# Shaping a minibinder against a CRISPR type III-associated protein

The target is a bacterial CRISPR type III-associated protein domain-containing protein, and the sequence shown may be just one domain of it. Its binding site combines helices bearing hydrophobic and small polar side chains with loops rich in arginine.

Target sequence: MSQNQFIQIELLSDAAFSRGEGTAGVVDVEVEHDQWGLPFLGGKTIRGLLRDSWLSMGPCFPDLSQTALRVFGPEADCDECSILRIGDGVVDDETKQWIQAAETRENHPVSPAAVLEALTDIRRQTSEDRRTGAPARTTLRAVRVIVRGLTLRAPLHWLADPSAEDVRCLSLALLATRHAGLGRNRGRGHIRLTLDGDLEKTRRAAKGGAA

Starting binder, 75 residues: MNLDNYSPQEAIEAIEAYLNSNEPYTADDYKEALKAAYKAYDRVEDAEPTEENEYILDRTEKALRRIHAFIELAA

The two are predicted to dock like this:
């Protein structure tokens, strides 16, 4: 009854889940965060990562090809073929409630900016212009990263009860997906995804029926 | 496995052959393959971004996803 309800996302390193634009006067590359200053990983991004993992693994599990279409959908063109909706990876409800209370209290309310700063760090790093082919002039860019150790949860909404094969397909993709966001070559974005926050459950589901 | 003396193309071919074999690898075997594959990946990622190198990066990244899953399946 209370199974297969969320994906837990553990940040094993600093991570740059970037929104594509910076924050003027603060950073050149900003992370996605909500109105409370809490970083998150978008549900569409999570689905894309899982689908990319299935593109890599599908040849190893040809008997699951139709199941994978049902769970992840075809490419972005057809959502009605998918039975699974993946929400945003957000901090747990207890943490969010504490933050909301701190931001709305009458005495010395905490700002959303202060919350973001508490959960992130700013790194200065080089970038190179590869379009010209000439030696690129080194520039320093301010990039915000989420500090390692944060745990996010993405709720799962099943439009039909999942079969064991559906859960297996999801679990294989979770185990294969170990990176998200920018800066892998700088040691960023290493993650672990687990079903309901339980690695052993995820392993067992991934092994079901295929052995 | 040790791929230090392989060209980028030779390294990815060796990784793919390793993964496509029928050998009953253990989780520790896959962990060693993972180390070698990340090392090979990092070398190509640091190299000039040619079309050939981008294709090799894509193949190696796909192999890394497979290795990660198989470590857990073998555990």
């Amino acid at each position: 009854m209370s199974q297969n309800q969320f994906i837990q996302i553990e940040l094993l390193s600093d991570a740059a889940f970037s929104r594509g634009e910076g924050t003027a006067g603060v950073v050149d590359v900003e992370v996605e965060h909500d109105q409370w200053g809490l970083p998150f990983l978008g549900g569409k991004t999570i689905r894309g990562l899982l689908r990319d993992s299935w593109l890599s693994m599908g040849p190893c599990f040809p008997d699951l090809s139709q199941t994978a279409l049902r769970v992840f959908g075809p490419e972005a063109d057809c959502d009605e073929c998918s039975i699974l909706r993946i929400g945003d990876g957000v901090v747990d409800d207890e943490t969010k409630q504490w933050i909301q209370a701190a931001e709305t209290r009458e005495n010395h309310p905490v700002s959303p900016a202060a919350v973001l700063e508490a959960l992130t760090d700013i790194r200065r790093q080089t970038s190179e212009d590869r379009r010209t082919g000439a030696p690129a002039r080194t520039t320093l860019r301010a990039v915000r990263v989420i500090v390692r150790g944060l745990t996010l949860r993405a709720p799962l909404h099943w439009l039909a009860d999942p079969s064991a094969e559906d859960v297996r397909c999801l679990s294989l993709a979770l185990l294969a997906t170990r990176h998200a966001g920018l800066g892998r070559n700088r040691g960023r974005g290493h993650i672990r995804l687990t079903l309901d926050g339980d690695l052993e459950k995820t392993r067992r589901a991934a092994k079901g029926g295929a052995a | 496995m040790n791929l230090d003396n392989y060209s980028p193309q030779e390294a990815i071919e060796a990784i793919e052959a390793y993964l496509n074999s029928n050998e009953p690898y253990t989780a520790d075997d896959y962990k060693e393959a993972l180390k070698a594959a990340y090392k090979a990946y990092d070398r190509v990622e640091d190299a000039e971004p040619t079309e050939e190198n981008e294709y090799i990066l894509d193949r190696t990244e796909k192999a890394l996803r497979r290795i990660h899953a198989f470590i857990e399946l073998a555990a």

All structures and outcomes here are computed from models of the interface, and none is measured. The binder lays helix 3 along the target's helices, while helix 2 faces the loop around target Arg184. Each mutant is built on and compared with the baseline, the best design so far.

## Helix 3 and the target's helices

Binder Arg66 rests against target Met57 and Cys60, and binder Phe70 against target Cys60 and Phe61. Is R66K+F70D bad news for binding?

Yes, predicted binding suffers greatly, and the starting design remains the baseline. The mutant cannot be placed reliably on the target. Lysine keeps the charge at 66, so putting a charged aspartate against a hydrophobic patch seems the likelier cause, but the pair does not separate the effects.

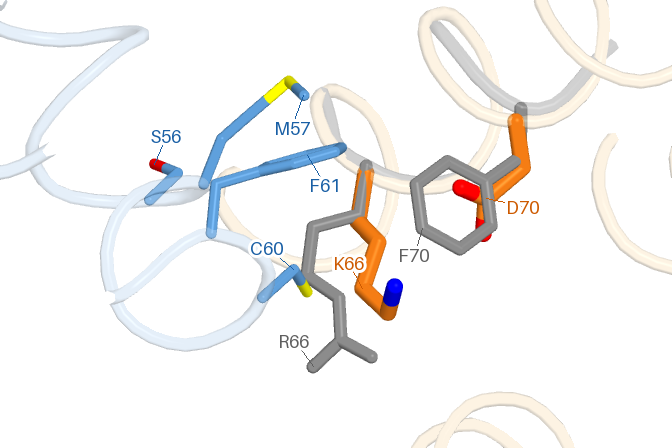
R66K+F70D laid onto the baseline pose near target Met57, Cys60 and Phe61, with old side chains gray, new ones orange and target residues blue. In every panel, a dashed line is a polar contact in that particular model; the text goes by what most predictions agree on, which may be fewer bonds.

Binder His68 touches target Arg178, while binder Glu72 lies against target Leu175 and forms a salt bridge with target Arg203. If the baseline acquires H68Q+E72W, which way does binding move?

Sharply downward, the prediction says, so the pair is dropped. No dependable bound arrangement emerges. Losing the histidine ring, losing the salt bridge or adding tryptophan's bulk could each be responsible.

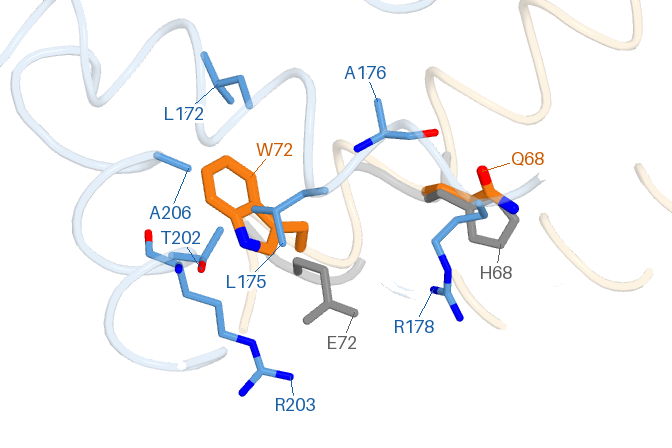
H68Q+E72W laid onto the baseline pose near target Leu175, Arg178 and Arg203.

Binder Arg65 runs along target Asp52, Ser53 and Ser56, hydrogen bonding to Ser53. Would R65W help or hurt the interaction?

It is predicted to hurt badly and is not kept. The modelled complex is too uncertain to supply new contacts. A rigid indole is probably a poor replacement for a flexible, positive hydrogen-bond donor on this polar surface.

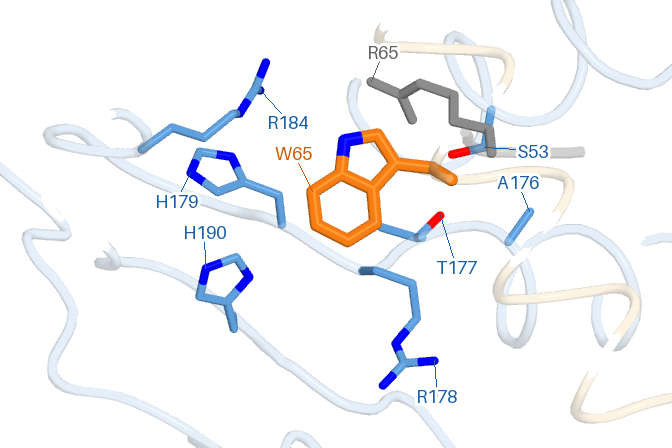
R65W with target Ser53, Ala176, Arg178 and His179.

E72W alone replaces the binder glutamate that meets target Leu175 and Arg203. Is it true that this would impair recognition?

True: predicted recognition is severely impaired, and the baseline stands. The mutant finds no convincing fit, plausibly because tryptophan is both bulky and unable to form the salt bridge. E72W is thus enough to account for the earlier pair's result, leaving the effect of H68Q unknown.

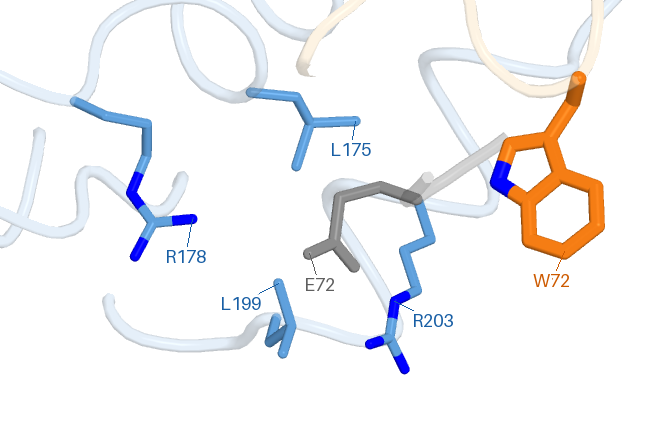
E72W laid onto the baseline pose beside target Leu175, Arg178, Leu199 and Arg203.

## The flanks of the interface

Binder Lys62 touches target Ser56, and binder Leu64 has no consistent contact with the target. Plainly put, does K62R+L64I help or harm binding?

Neither, really: predicted binding is about the same, and the pair is set aside. Arg62 still touches target Ser56, and Ile64 finds no regular partner. Both substitutions conserve side-chain character, which may explain the small response.

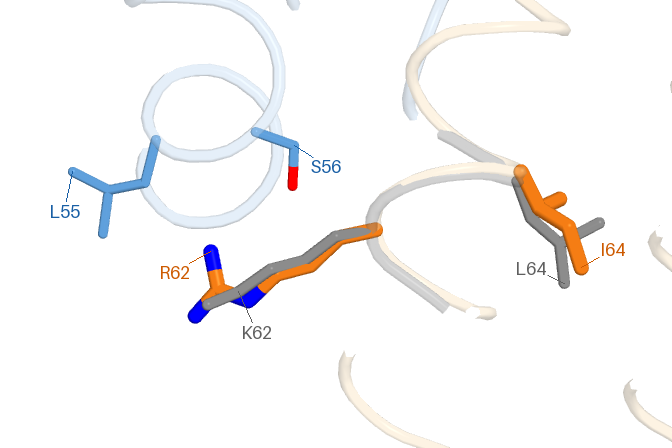
K62R+L64I with target Leu55 and Ser56.

On helix 2, binder Tyr38 and Tyr41 both lean on target Arg184. Does Y38S+Y41L sacrifice binding strength?

No, computed strength is roughly preserved, though the baseline does not change. Leu41 keeps the contact with target Arg184, while Ser38 gives it up. Binder Glu45 also loses touch with target Asn185, and binder Arg65 with target Asp52. Neither aromatic ring appears essential in this design.

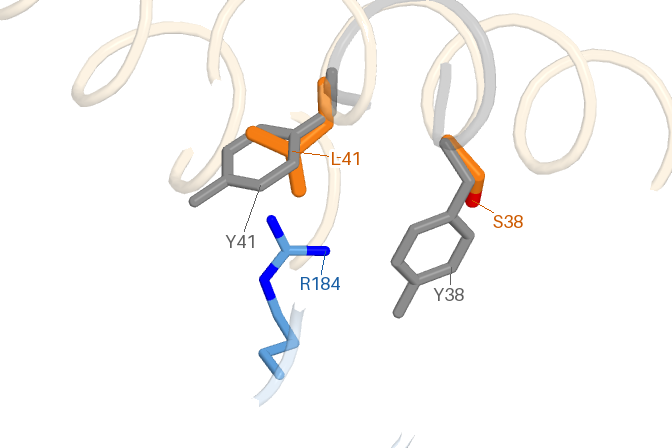
Y38S+Y41L with target Arg184.

## The C-terminal stretch

The binder's last residue, Ala75, makes a backbone hydrogen bond to target Lys207. Is A75R bad news for binding?

No, the prediction is neutral news, and the baseline keeps alanine. Arg75 retains the backbone bond but brings its positive charge close to target Arg203, while binder Ala69 gains contact with target Leu175. A bond made through the backbone probably leaves some freedom in the choice of side chain.

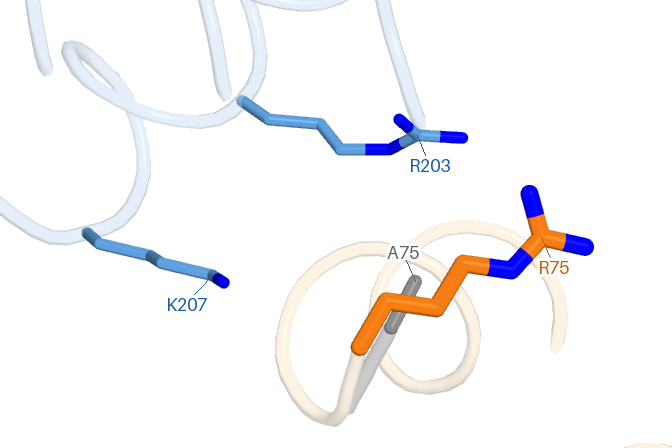
A75R with target Arg203 and Lys207.

Binder Arg66 covers target Met57 and Cys60, and binder Glu72 pairs with target Arg203 beside Leu175. Supposing the baseline takes on R66Q+E72Q, where does binding go?

Downward, according to the prediction, so neither substitution is kept. Gln66 touches target Met57 and hydrogen bonds to the backbone of target Ser56, but no longer reaches Cys60. Gln72 keeps its neighbours, with a hydrogen bond to target Arg203 replacing the salt bridge, and binder Ala69 picks up target Leu175. The lost charge pairing, the reduced packing or both may explain the decline.

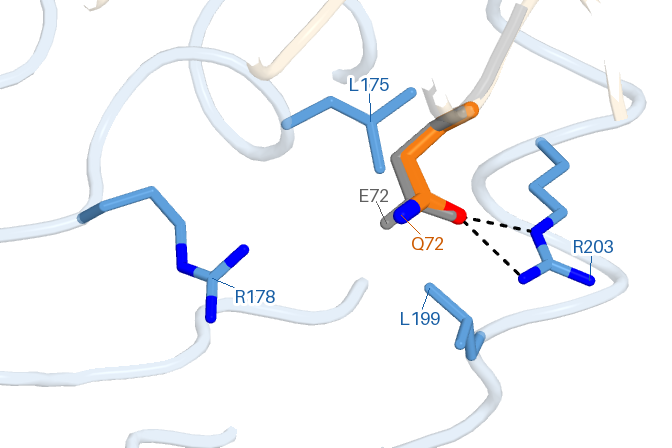
E72Q with target Leu175, Arg178, Leu199 and Arg203.

## Helix 2 and the target's Arg184 loop

Binder Glu45 forms a salt bridge with target Arg184 and touches target Asn185. Would E45D help or hurt?

It is predicted to help, and this mutant becomes the baseline. Asp45 keeps the salt bridge and now sits against target Arg184 instead of Asn185. Elsewhere, binder Glu72 gains a salt bridge with target Arg192, and binder Pro49 leaves target Arg130. The same charge on a shorter, less flexible side chain may let the binder settle more favorably against the loop.

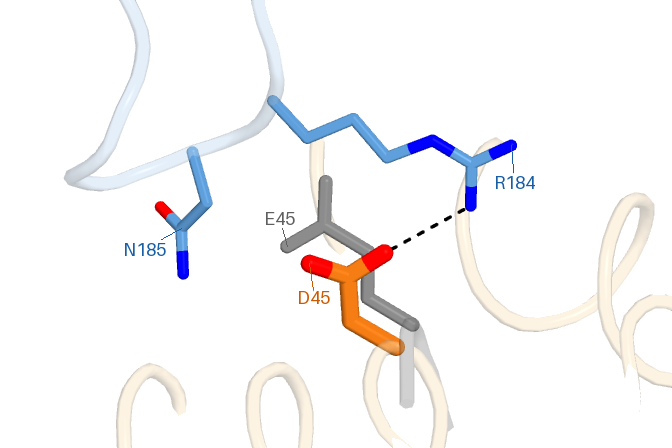
E45D with target Arg184 and Asn185.

Binder Asp42 pairs with target Arg184 in the starting design but has no consistent partner in the new baseline. Suppose someone claims that D42L would impair recognition: is that true?

Not true; modelled recognition stays about steady, and Asp42 is retained. Leu42 only grazes target Asn185. Binder Glu61 gains a salt bridge with target Arg184, and binder Arg65 gains hydrogen bonds to target Ser53 and the backbone of target Leu49. The contacts do not explain why these additions bring no clear benefit.

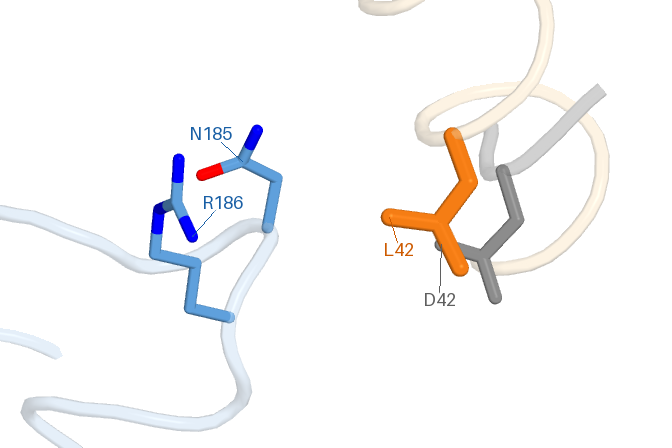
D42L with target Asn185 and Arg186.

## Along helix 3 to the tail

Binder His68 sits against target Arg178. In plain terms, does H68W help or harm binding?

It harms predicted binding, so histidine stays. Trp68 touches both Arg178 and His190 of the target, while binder Glu72 trades its salt bridge with target Arg192 for one with Arg178. The larger ring may disturb the local fit even as it reaches more of the target.

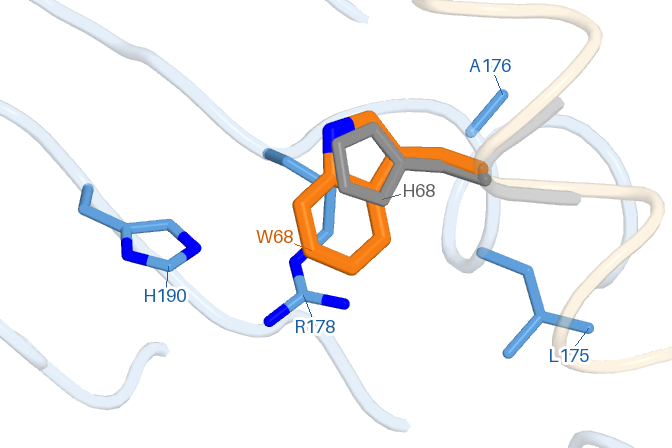
H68W with target Leu175, Ala176, Arg178 and His190.

H68M replaces that same histidine beside target Arg178 with a flexible, nonpolar chain. Does it sacrifice binding strength?

Yes, a great deal of predicted strength is lost, and the mutant is discarded. It has no trustworthy placement from which to read contacts. Together with H68W, this suggests that the position suits a compact, polar ring.

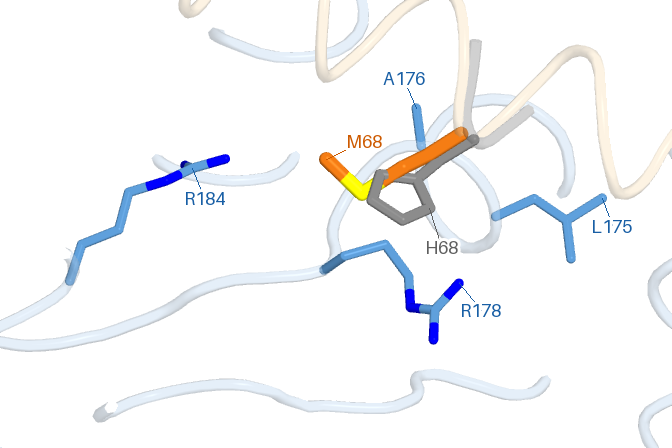
H68M with target Leu175, Ala176, Arg178 and Arg184.

Binder Phe70 lies on target Cys60 and Phe61. Does F70R spell bad news for binding?

Yes, computed binding suffers heavily, and the baseline holds. The bound position is again uncertain. Both mutants with a charge at 70 fare very poorly, and this one isolates the position, so the patch probably needs a hydrophobic partner.

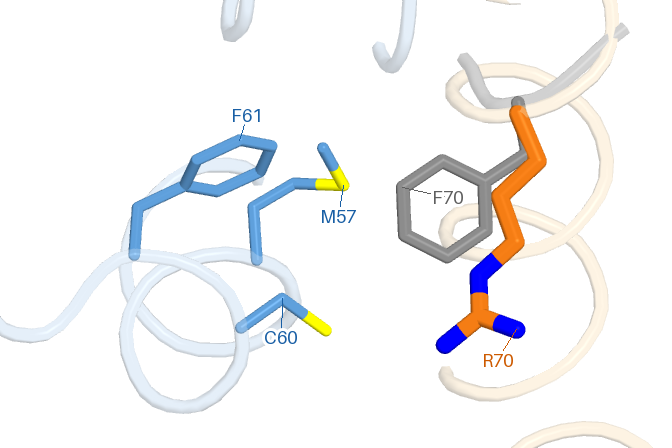
F70R laid onto the baseline pose beside target Met57, Cys60 and Phe61.

Binder Glu61 makes no lasting contact with the target in the baseline. If E61M is introduced, which way does binding move?

Probably nowhere: the prediction is about flat, and glutamate stays. Met61 just brushes target Arg184, and binder Arg65 gains a hydrogen bond to target Ser56. Position 61 seems too loosely engaged here for the exchange to matter much.

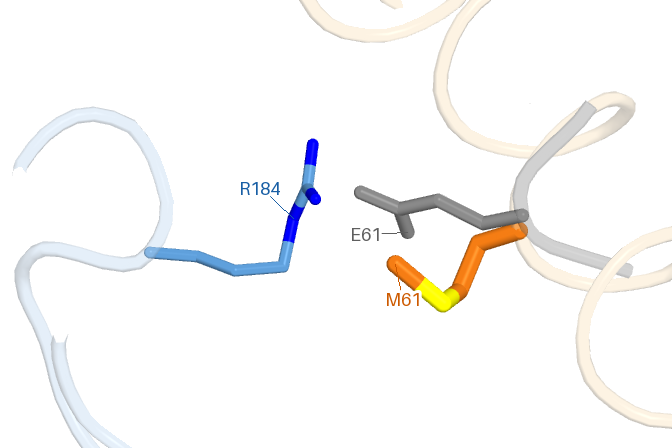
E61M with target Arg184.

Binder Lys62 meets target Ser56, and the backbone of binder Ala75 bonds to target Lys207. Would K62R+A75R help or hurt the interaction?

The pair is predicted to help, and both substitutions join the baseline. The arginines preserve those contacts, although Arg75 sits near the like charge of target Arg203. Further away, binder Tyr41 gains contact with target Leu182, binder Pro49 meets target Gly133, and binder Asp45 adds a backbone hydrogen bond to target Arg184. The salt bridge between binder Glu72 and target Arg192 disappears.

The local contacts do not explain the gain, which may come from a shift in how the binder sits. Neither substitution can take sole credit: without E45D, both A75R and K62R+L64I are about neutral.

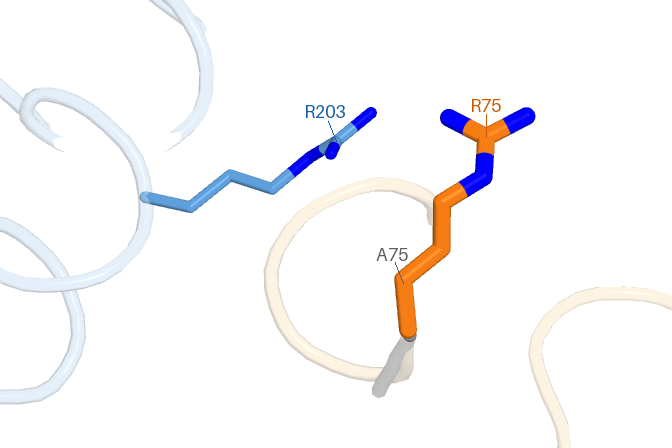
A75R with target Arg203.

## The whole interface

The best design overall carries E45D+K62R+A75R. It is predicted to bind far better than the starting design, and its interface is modelled with confidence.

Final binder: MNLDNYSPQEAIEAIEAYLNSNEPYTADDYKEALKAAYKAYDRVDDAEPTEENEYILDRTERALRRIHAFIELAR

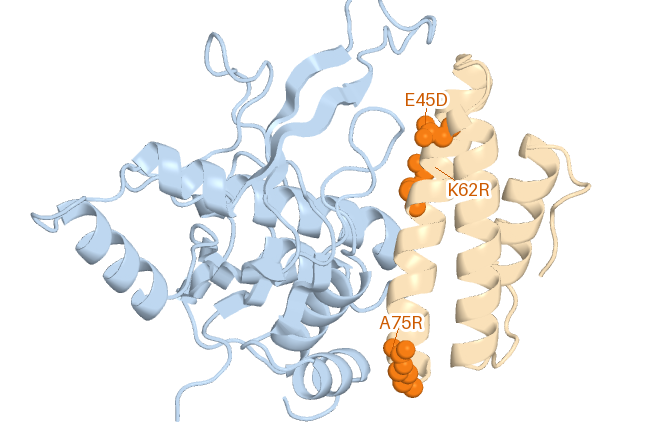
The final complex, with the target pale blue, the binder pale orange and the side chains of E45D+K62R+A75R as orange spheres.

The predictions favor a binder anchored by helix 3. They call for arginine at 65 against target Asp52, Ser53 and Ser56, histidine at 68 against target Arg178, a hydrophobic ring at 70 on target Cys60 and Phe61, and glutamate at 72 paired with target Arg203. Binder Arg66 is worth keeping, although it is only changed in pairs. Binder Ala69 and Leu73 cover largely hydrophobic surface but are untested.

At the target's Arg184 loop, the predictions prefer aspartate to glutamate at binder position 45, and on that background they favor arginines at 62 and 75 together. Binder positions 38, 41, 42, 61 and 64 tolerate the substitutions tried. What the predictions disfavor is tryptophan at 65, 68 or 72, methionine at 68, a charge at 70, and neutralizing 66 and 72 together.